Client: My target is an excisionase family DNA binding domain-containing protein from Desulfovibrio: MEDLKNKGRRLNWRQACELLGCGKTRFYALIRKGMLPAYRVTGGKRGLWVYESECQGLVQCITSVAPENEAK

My starting nanobody is: QVQLQESGGGLVQPGGSLRLSCAASGSDISSHPMGWYRQAPGKQREPVAISFSNGKAVYAEPVKGRFTISRDNAQNKVYLQMNSLKPEDTAVYYCWLLDTEYFAVSWGQGTQVTVSS

A model of the two together, with the target as the first chain:
């Protein structure tokens, strides 16, 4: 419970797509493949969200790989 | 394909300012996360700033309050305004662009920033 409150802003699919630069189909594929955690209220069947911090973290993770030919 | 060209690097005294530019061609930057990394000689590459597609920005702790990332979608450029520069900011600065649809990252060739008295 507290960990969820400390993760910051919650985004719906539209807001997440705007942040990530992708379409709805890609957004849900990221969730299905386990690359982006998604949440909803226990017992609820609707109202899926993601955390802004986790969307930002995905971008950071993908871009953290250094290019092969780094400057010496 | 997307090509990135950095410019604006150079030699500056401590406390000075520089503005780096990253010109993109081959794709519209407005829908892509973009950012800057830097690497000093003998050190690991480290993140500097990220501009997300929705206009939000995040900064590494060492540069918060001193550096600002911004975009000019009409010119297809991203900028890094660097104020209050310190000797520890000396590095090669690299621009990058992420295509989230393909998980492809494009990198520029880098521009040298040297902060020295």
């Amino acid at each position: 419970m507290e960990d969820l409150k400390n993760k910051g802003r919650r985004l719906n699919w539209r807001q997440a797509c705007e942040l990530l630069g992708c379409g709805k189909t890609r957004f849900y594929a990221l969730i299905r493949k386990g690359m982006l955690p998604a949440y909803r209220v226990t017992g609820g069947k609707r109202g899926l969200w993601v955390y802004e911090s986790e969307c930002q973290g995905l971008v950071q993770c993908i871009t953290s790989v250094a290019p092969e030919n780094e400057a010496k | 394909q997307v090509q990135l060209q950095e410019s604006g690097g150079g030699l500056v005294q401590p406390g000075g300012s520089l503005r780096l530019s990253c010109a993109a061609s081959g794709s519209d930057i407005s829908s892509h996360p973009m950012g800057w990394y830097r690497q000093a000689p003998g050190k690991q590459r480290e993140p500097v700033a990220i501009s997300f597609s929705n206009g939000k920005a995040v900064y590494a702790e060492p540069v918060k309050g001193r550096f600002t990332i911004s975009r000019d979608n009409a010119q297809n450029k991203v900028y890094l305004q660097m104020n209050s520069l310190k000797p520890e900011d000396t590095a090669v600065y690299y621009c990058w662009l992420l295509d989230t649809e393909y998980f492809a990252v494009s990198w520029g060739q880098g521009t040298q920033v040297t902060v020295s008295s």

How does it sit?

Consultant: All structures and outcomes here are predicted, with no binding measurements involved. Numbering runs sequentially along each chain. Binder P33, F52, W96 and L98 gather around target V59. CDR2 makes backbone hydrogen bonds to target E18 and L19, CDR3 reaches target R26 and M35, and the framework meets target T63.

Client: Is the F52I/L98T variant a stronger or weaker binder than this baseline?

Consultant: Far weaker, by prediction. Binder F52 originally rests against target L19, Q56 and V59, and binder L98 against target V59 and I62. The variant cannot be placed reliably. Lost hydrophobic coverage is plausible, but neither edit can be blamed alone.

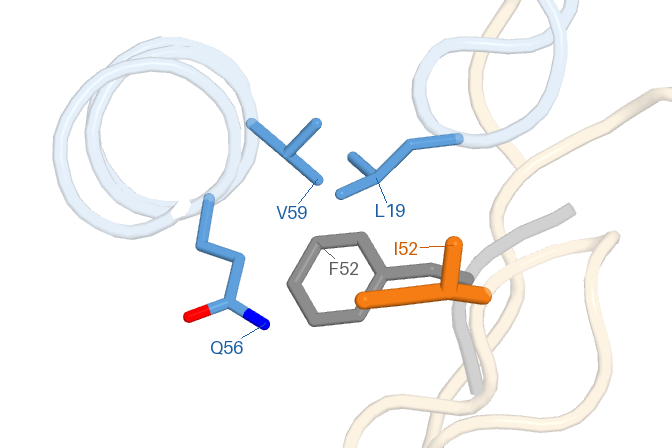
F52I overlaid on the earlier pose, with the old side chain gray, the new orange, and target L19, Q56 and V59 blue. These views use one predicted model apiece and draw its polar contacts as dashes; the text follows the consensus of the predictions, so the two can differ.

Client: Would L98I be preferred over the baseline?

Consultant: No, the baseline is predicted to bind better. Isoleucine keeps target V59 and I62 and adds T63, so lost contacts are no explanation. Its branch near the backbone may fit less comfortably.

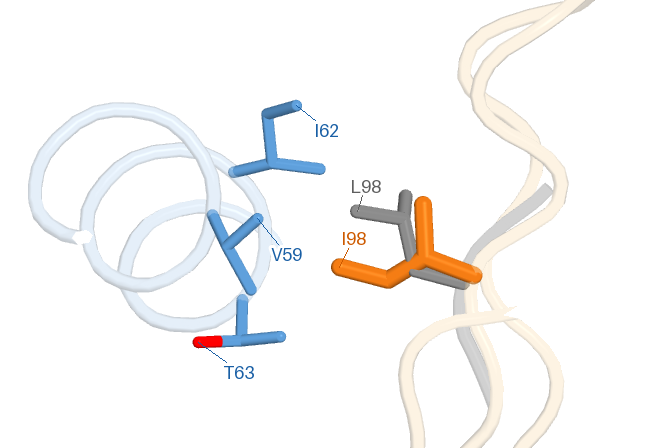
L98I beside target V59, I62 and T63.

Client: Is the N54S variant a stronger binder?

Consultant: No, it is modelled as weaker. Serine preserves the backbone bond to target E18 and contact with E18 and L19. However, binder K56 loses its salt bridge to target E52, suggesting that asparagine helps position CDR2.

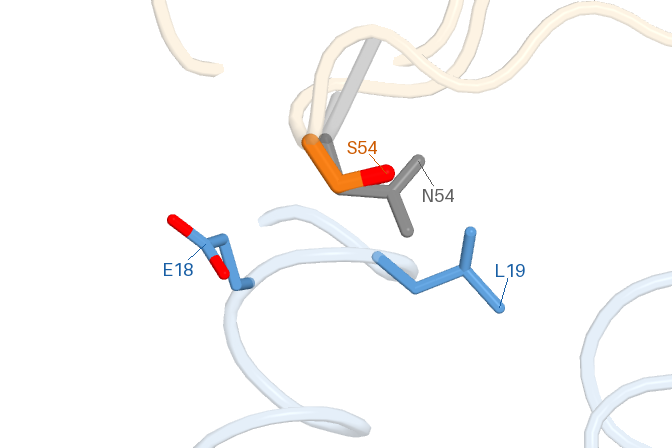
N54S beside target E18 and L19.

Client: Does S31A/P33I enhance binding?

Consultant: No, it reduces predicted binding. In CDR1, position 31 still grazes target G21, and 33 still meets target L20 and V59. Binder W96 loses target V59, and binder Y37 its bond to the target T63 backbone. Replacing rigid proline may shift the fit, though this round cannot separate the edits.

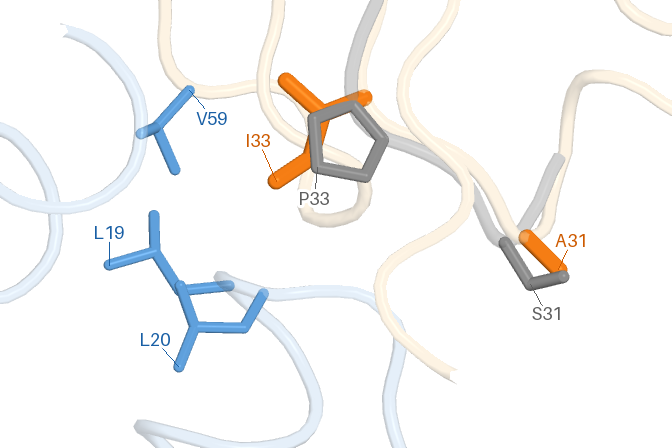
S31A/P33I with target L19, L20 and V59.

Client: Does S31N/I50T impair binding?

Consultant: No, predicted binding improves, and this becomes the baseline. Binder N31 still only brushes target G21. The smaller, polar T50 gives up packing against target Q60 and skims V59, while binder Y37 switches its hydrogen bond from target T63's backbone to its side chain. Either edit could be responsible.

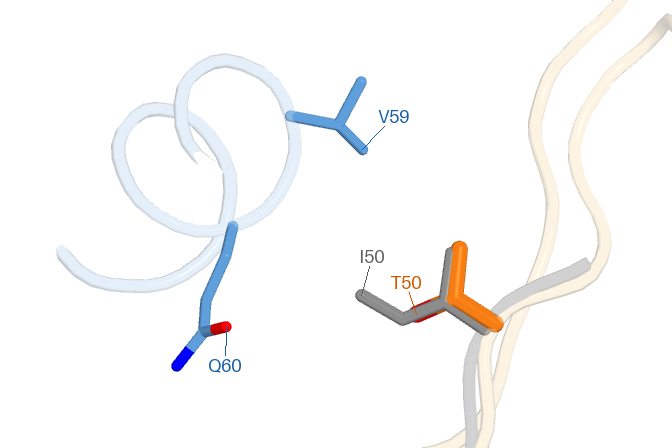
I50T beside target V59 and Q60.

Client: Is F103R/V105Y stronger or weaker than the new baseline?

Consultant: Weaker, computationally. Binder F103 lies against target R26, L30, M35 and I62; arginine abandons that largely hydrophobic patch and approaches target K33, where like charges may repel. Position 105 also trades target T63 for P67, so the cost may be shared.

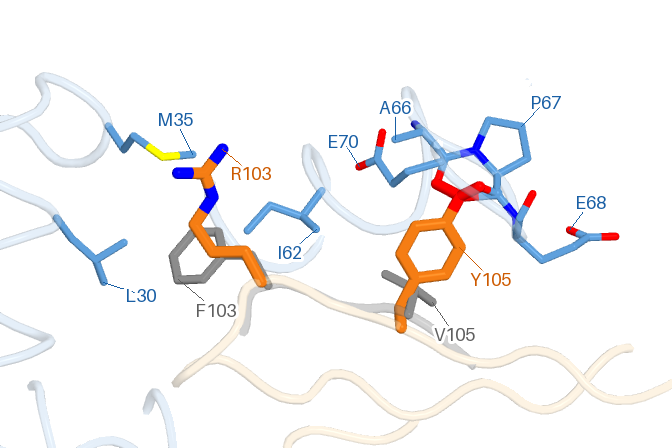
F103R/V105Y with target L30, M35, I62 and P67.

Client: Would F52G/V58S be preferred for engaging the target?

Consultant: No, the baseline is expected to bind far better. Glycine removes the ring covering target L19, Q56 and V59, whereas binder V58 only grazes target Q56 to begin with. That makes the ring the likelier loss, but there is no dependable pose to inspect.

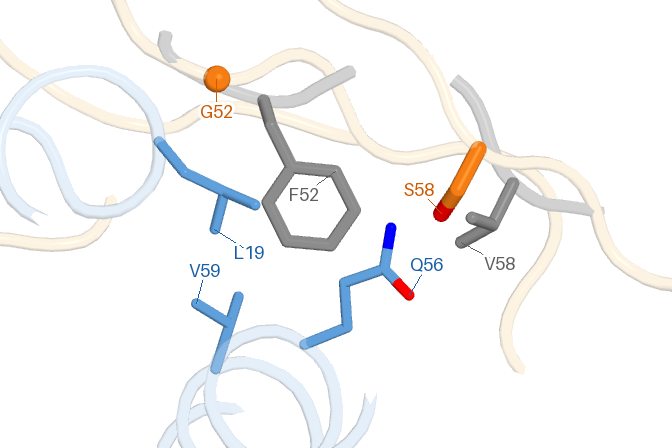
F52G/V58S with target L19, Q56 and V59.

Client: Is F52Y stronger than the baseline?

Consultant: No, it is predicted to be equivalent, so F52 stays. Tyrosine covers the same target L19, Q56 and V59. The ring apparently does the work, and the hydroxyl brings no evident benefit.

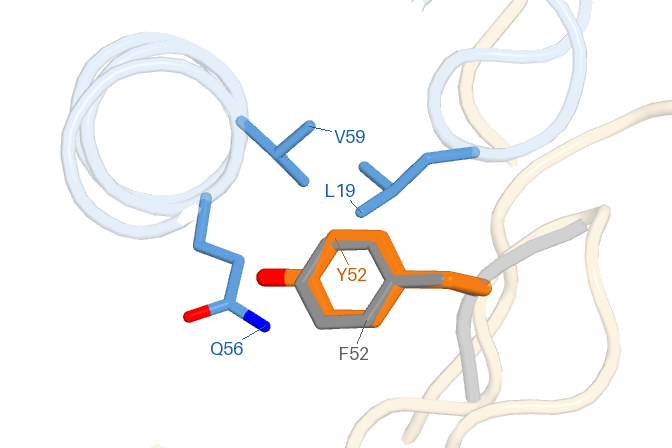
F52Y beside target L19, Q56 and V59.

Client: Does N54S/V105L enhance binding?

Consultant: No, computed binding falls. Binder S54 retains target E18 and L19, and binder L105 retains target T63. Despite new packing elsewhere, the salt bridge from binder K56 to target E52 disappears again, as with N54S alone, which points toward the serine.

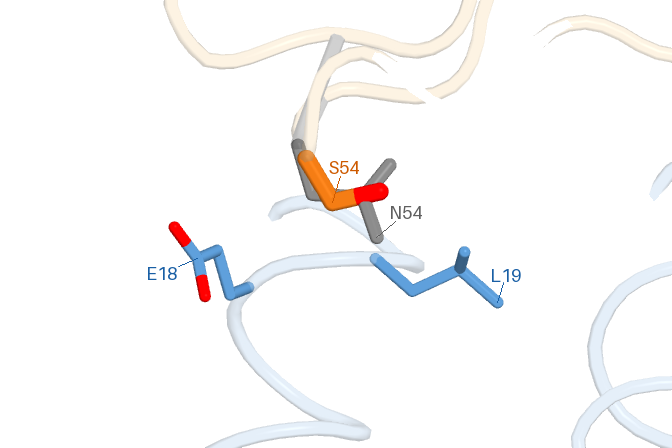
N54S with target E18 and L19.

Client: Does F52N/V58H impair binding?

Consultant: Yes, predicted binding is severely impaired. Binder N52 keeps target L19 and hydrogen-bonds to Q56 but loses V59, while binder H58 settles against target Q56. These new contacts seem a poor substitute for an aromatic face over hydrophobic side chains, although histidine may carry its own cost.

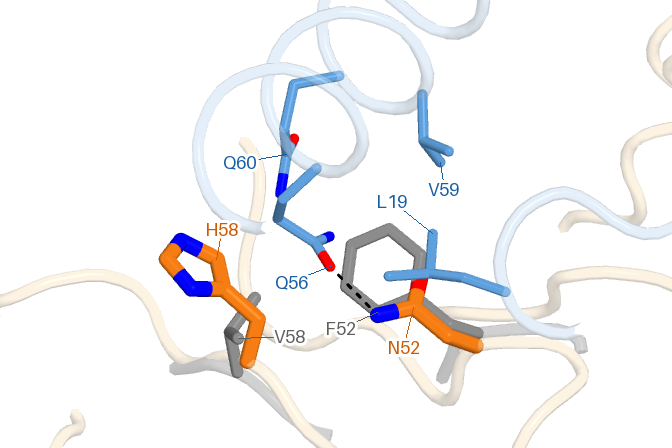
F52N/V58H with target L19, Q56, V59 and Q60.

Client: Is the S53G variant stronger or weaker?

Consultant: Stronger, by prediction, and it joins the baseline. The backbone bond to target L19 persists, while binder P47, T100 and E101 gain packing against target Q60, L20 and C22, respectively. Glycine's backbone freedom may let the whole nanobody seat more closely.

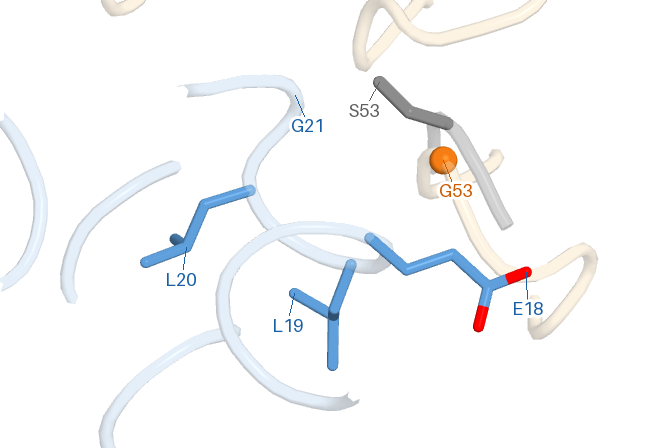
S53G beside target E18, L19, L20 and G21.

Client: Would P33R/F103L be preferred over that baseline?

Consultant: No, the baseline is modelled to bind far better. Binder P33 nestles against target L20 and V59, an unpromising place for a long, charged arginine, and leucine removes the ring at 103. With the variant's placement uncertain, this round cannot apportion the damage.

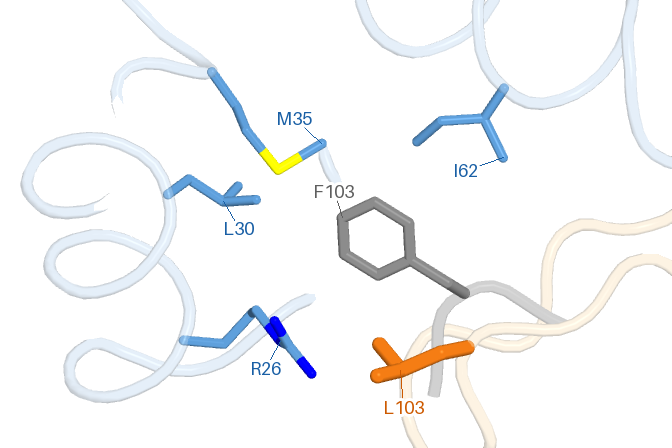
F103L overlaid on the earlier pose, with target R26, L30, M35 and I62.

Client: Is L98V/S106T a stronger binder?

Consultant: No, it is predicted to be weaker. The shorter valine holds target I62 but no longer reaches V59, and binder Y37 loses a bond to the target S64 backbone. Neither serine nor threonine at 106 engages the target consistently.

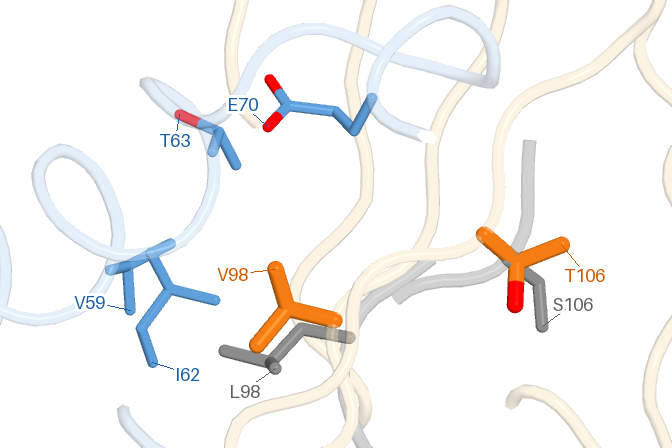
L98V/S106T with target V59, I62, T63 and E70.

Client: Does L98V alone enhance binding?

Consultant: No, it also reduces predicted binding. Valine again loses target V59, and binder Y37 and P47 lose their links to target S64 and Q60. Taken with L98I, this suggests that both leucine's reach and its shape matter.

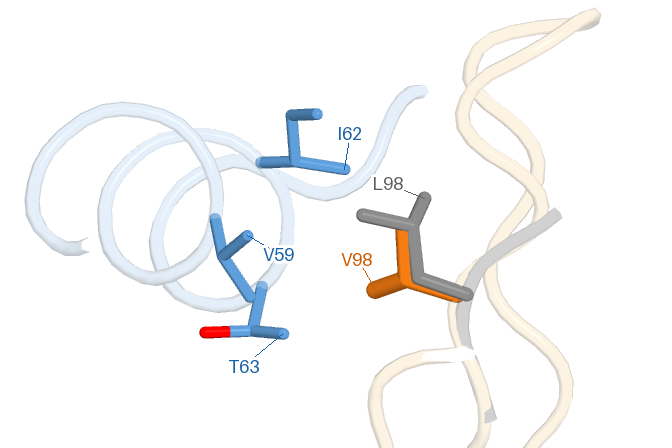
L98V beside target V59, I62 and T63.

Client: Does S106K impair binding?

Consultant: No, computed binding is left intact, but the baseline stays. Where serine has no lasting contact, lysine just brushes target E70. The charges are complementary, yet no salt bridge appears, which may explain the lack of gain.

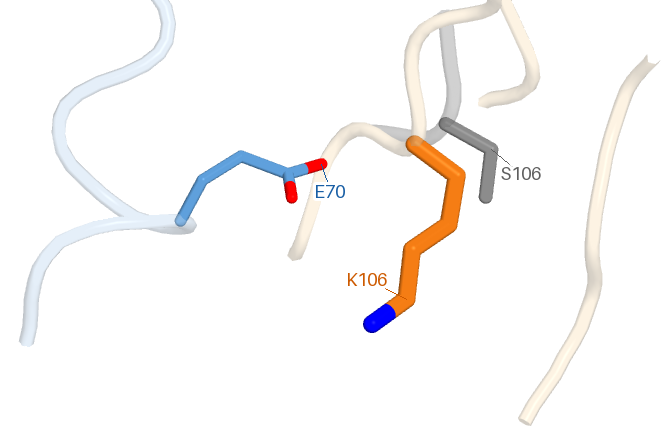
S106K near target E70.

Client: Is Y102K/F103L stronger or weaker than the baseline?

Consultant: Stronger, as predicted, so both edits are kept. Position 102 has no stable target contact before or after, and binder L103 keeps target M35 while giving up R26, L30 and I62. The contacts do not explain the gain, and neither edit is isolated. Leucine's acceptability here does suggest that P33R drives the earlier pair's decline.

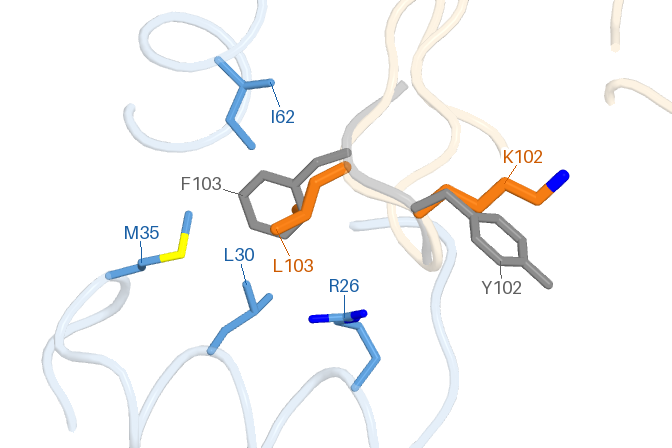
Y102K/F103L with target R26, L30, M35 and I62.

Client: Which design is best overall?

Consultant: The one carrying S31N/I50T/S53G/Y102K/F103L, predicted to bind far better than the start, with a confidently modelled interface: QVQLQESGGGLVQPGGSLRLSCAASGSDISNHPMGWYRQAPGKQREPVATSFGNGKAVYAEPVKGRFTISRDNAQNKVYLQMNSLKPEDTAVYYCWLLDTEKLAVSWGQGTQVTVSS

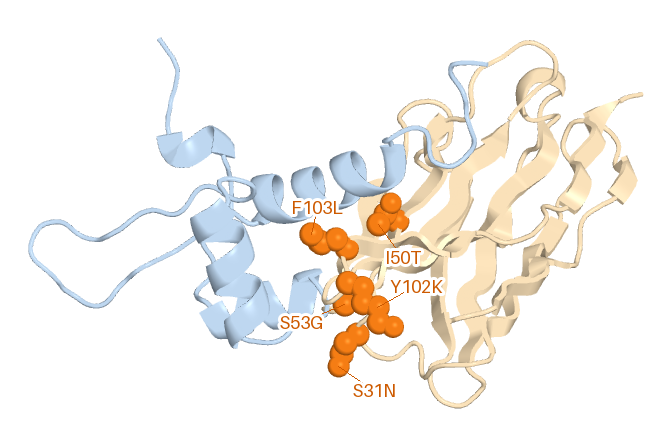
The whole final complex, with the target pale blue, the binder pale orange, and side chains that differ from the start as orange spheres.

Client: What does this target want from a binder?

Consultant: The predictions favor well-fitted hydrophobic cover for target L19, L20, V59 and I62: an aromatic ring at binder 52, leucine at 98 and probably proline at 33, alongside W96. In CDR2 they favor glycine at 53 and asparagine at 54, with backbone bonds to target L19 and E18 and binder K56 paired with target E52. Binder Y37, T100 and E101 supply further hydrogen bonds, though no round varies them. S31N/I50T and Y102K/F103L are supported only as pairs.

The predictions argue against isoleucine or valine at binder 98 and serine at 54. Less certainly, since those edits come in pairs, they also discourage losing the ring at 52 and putting arginine at 33 or 103, where the target offers mostly hydrophobic surface.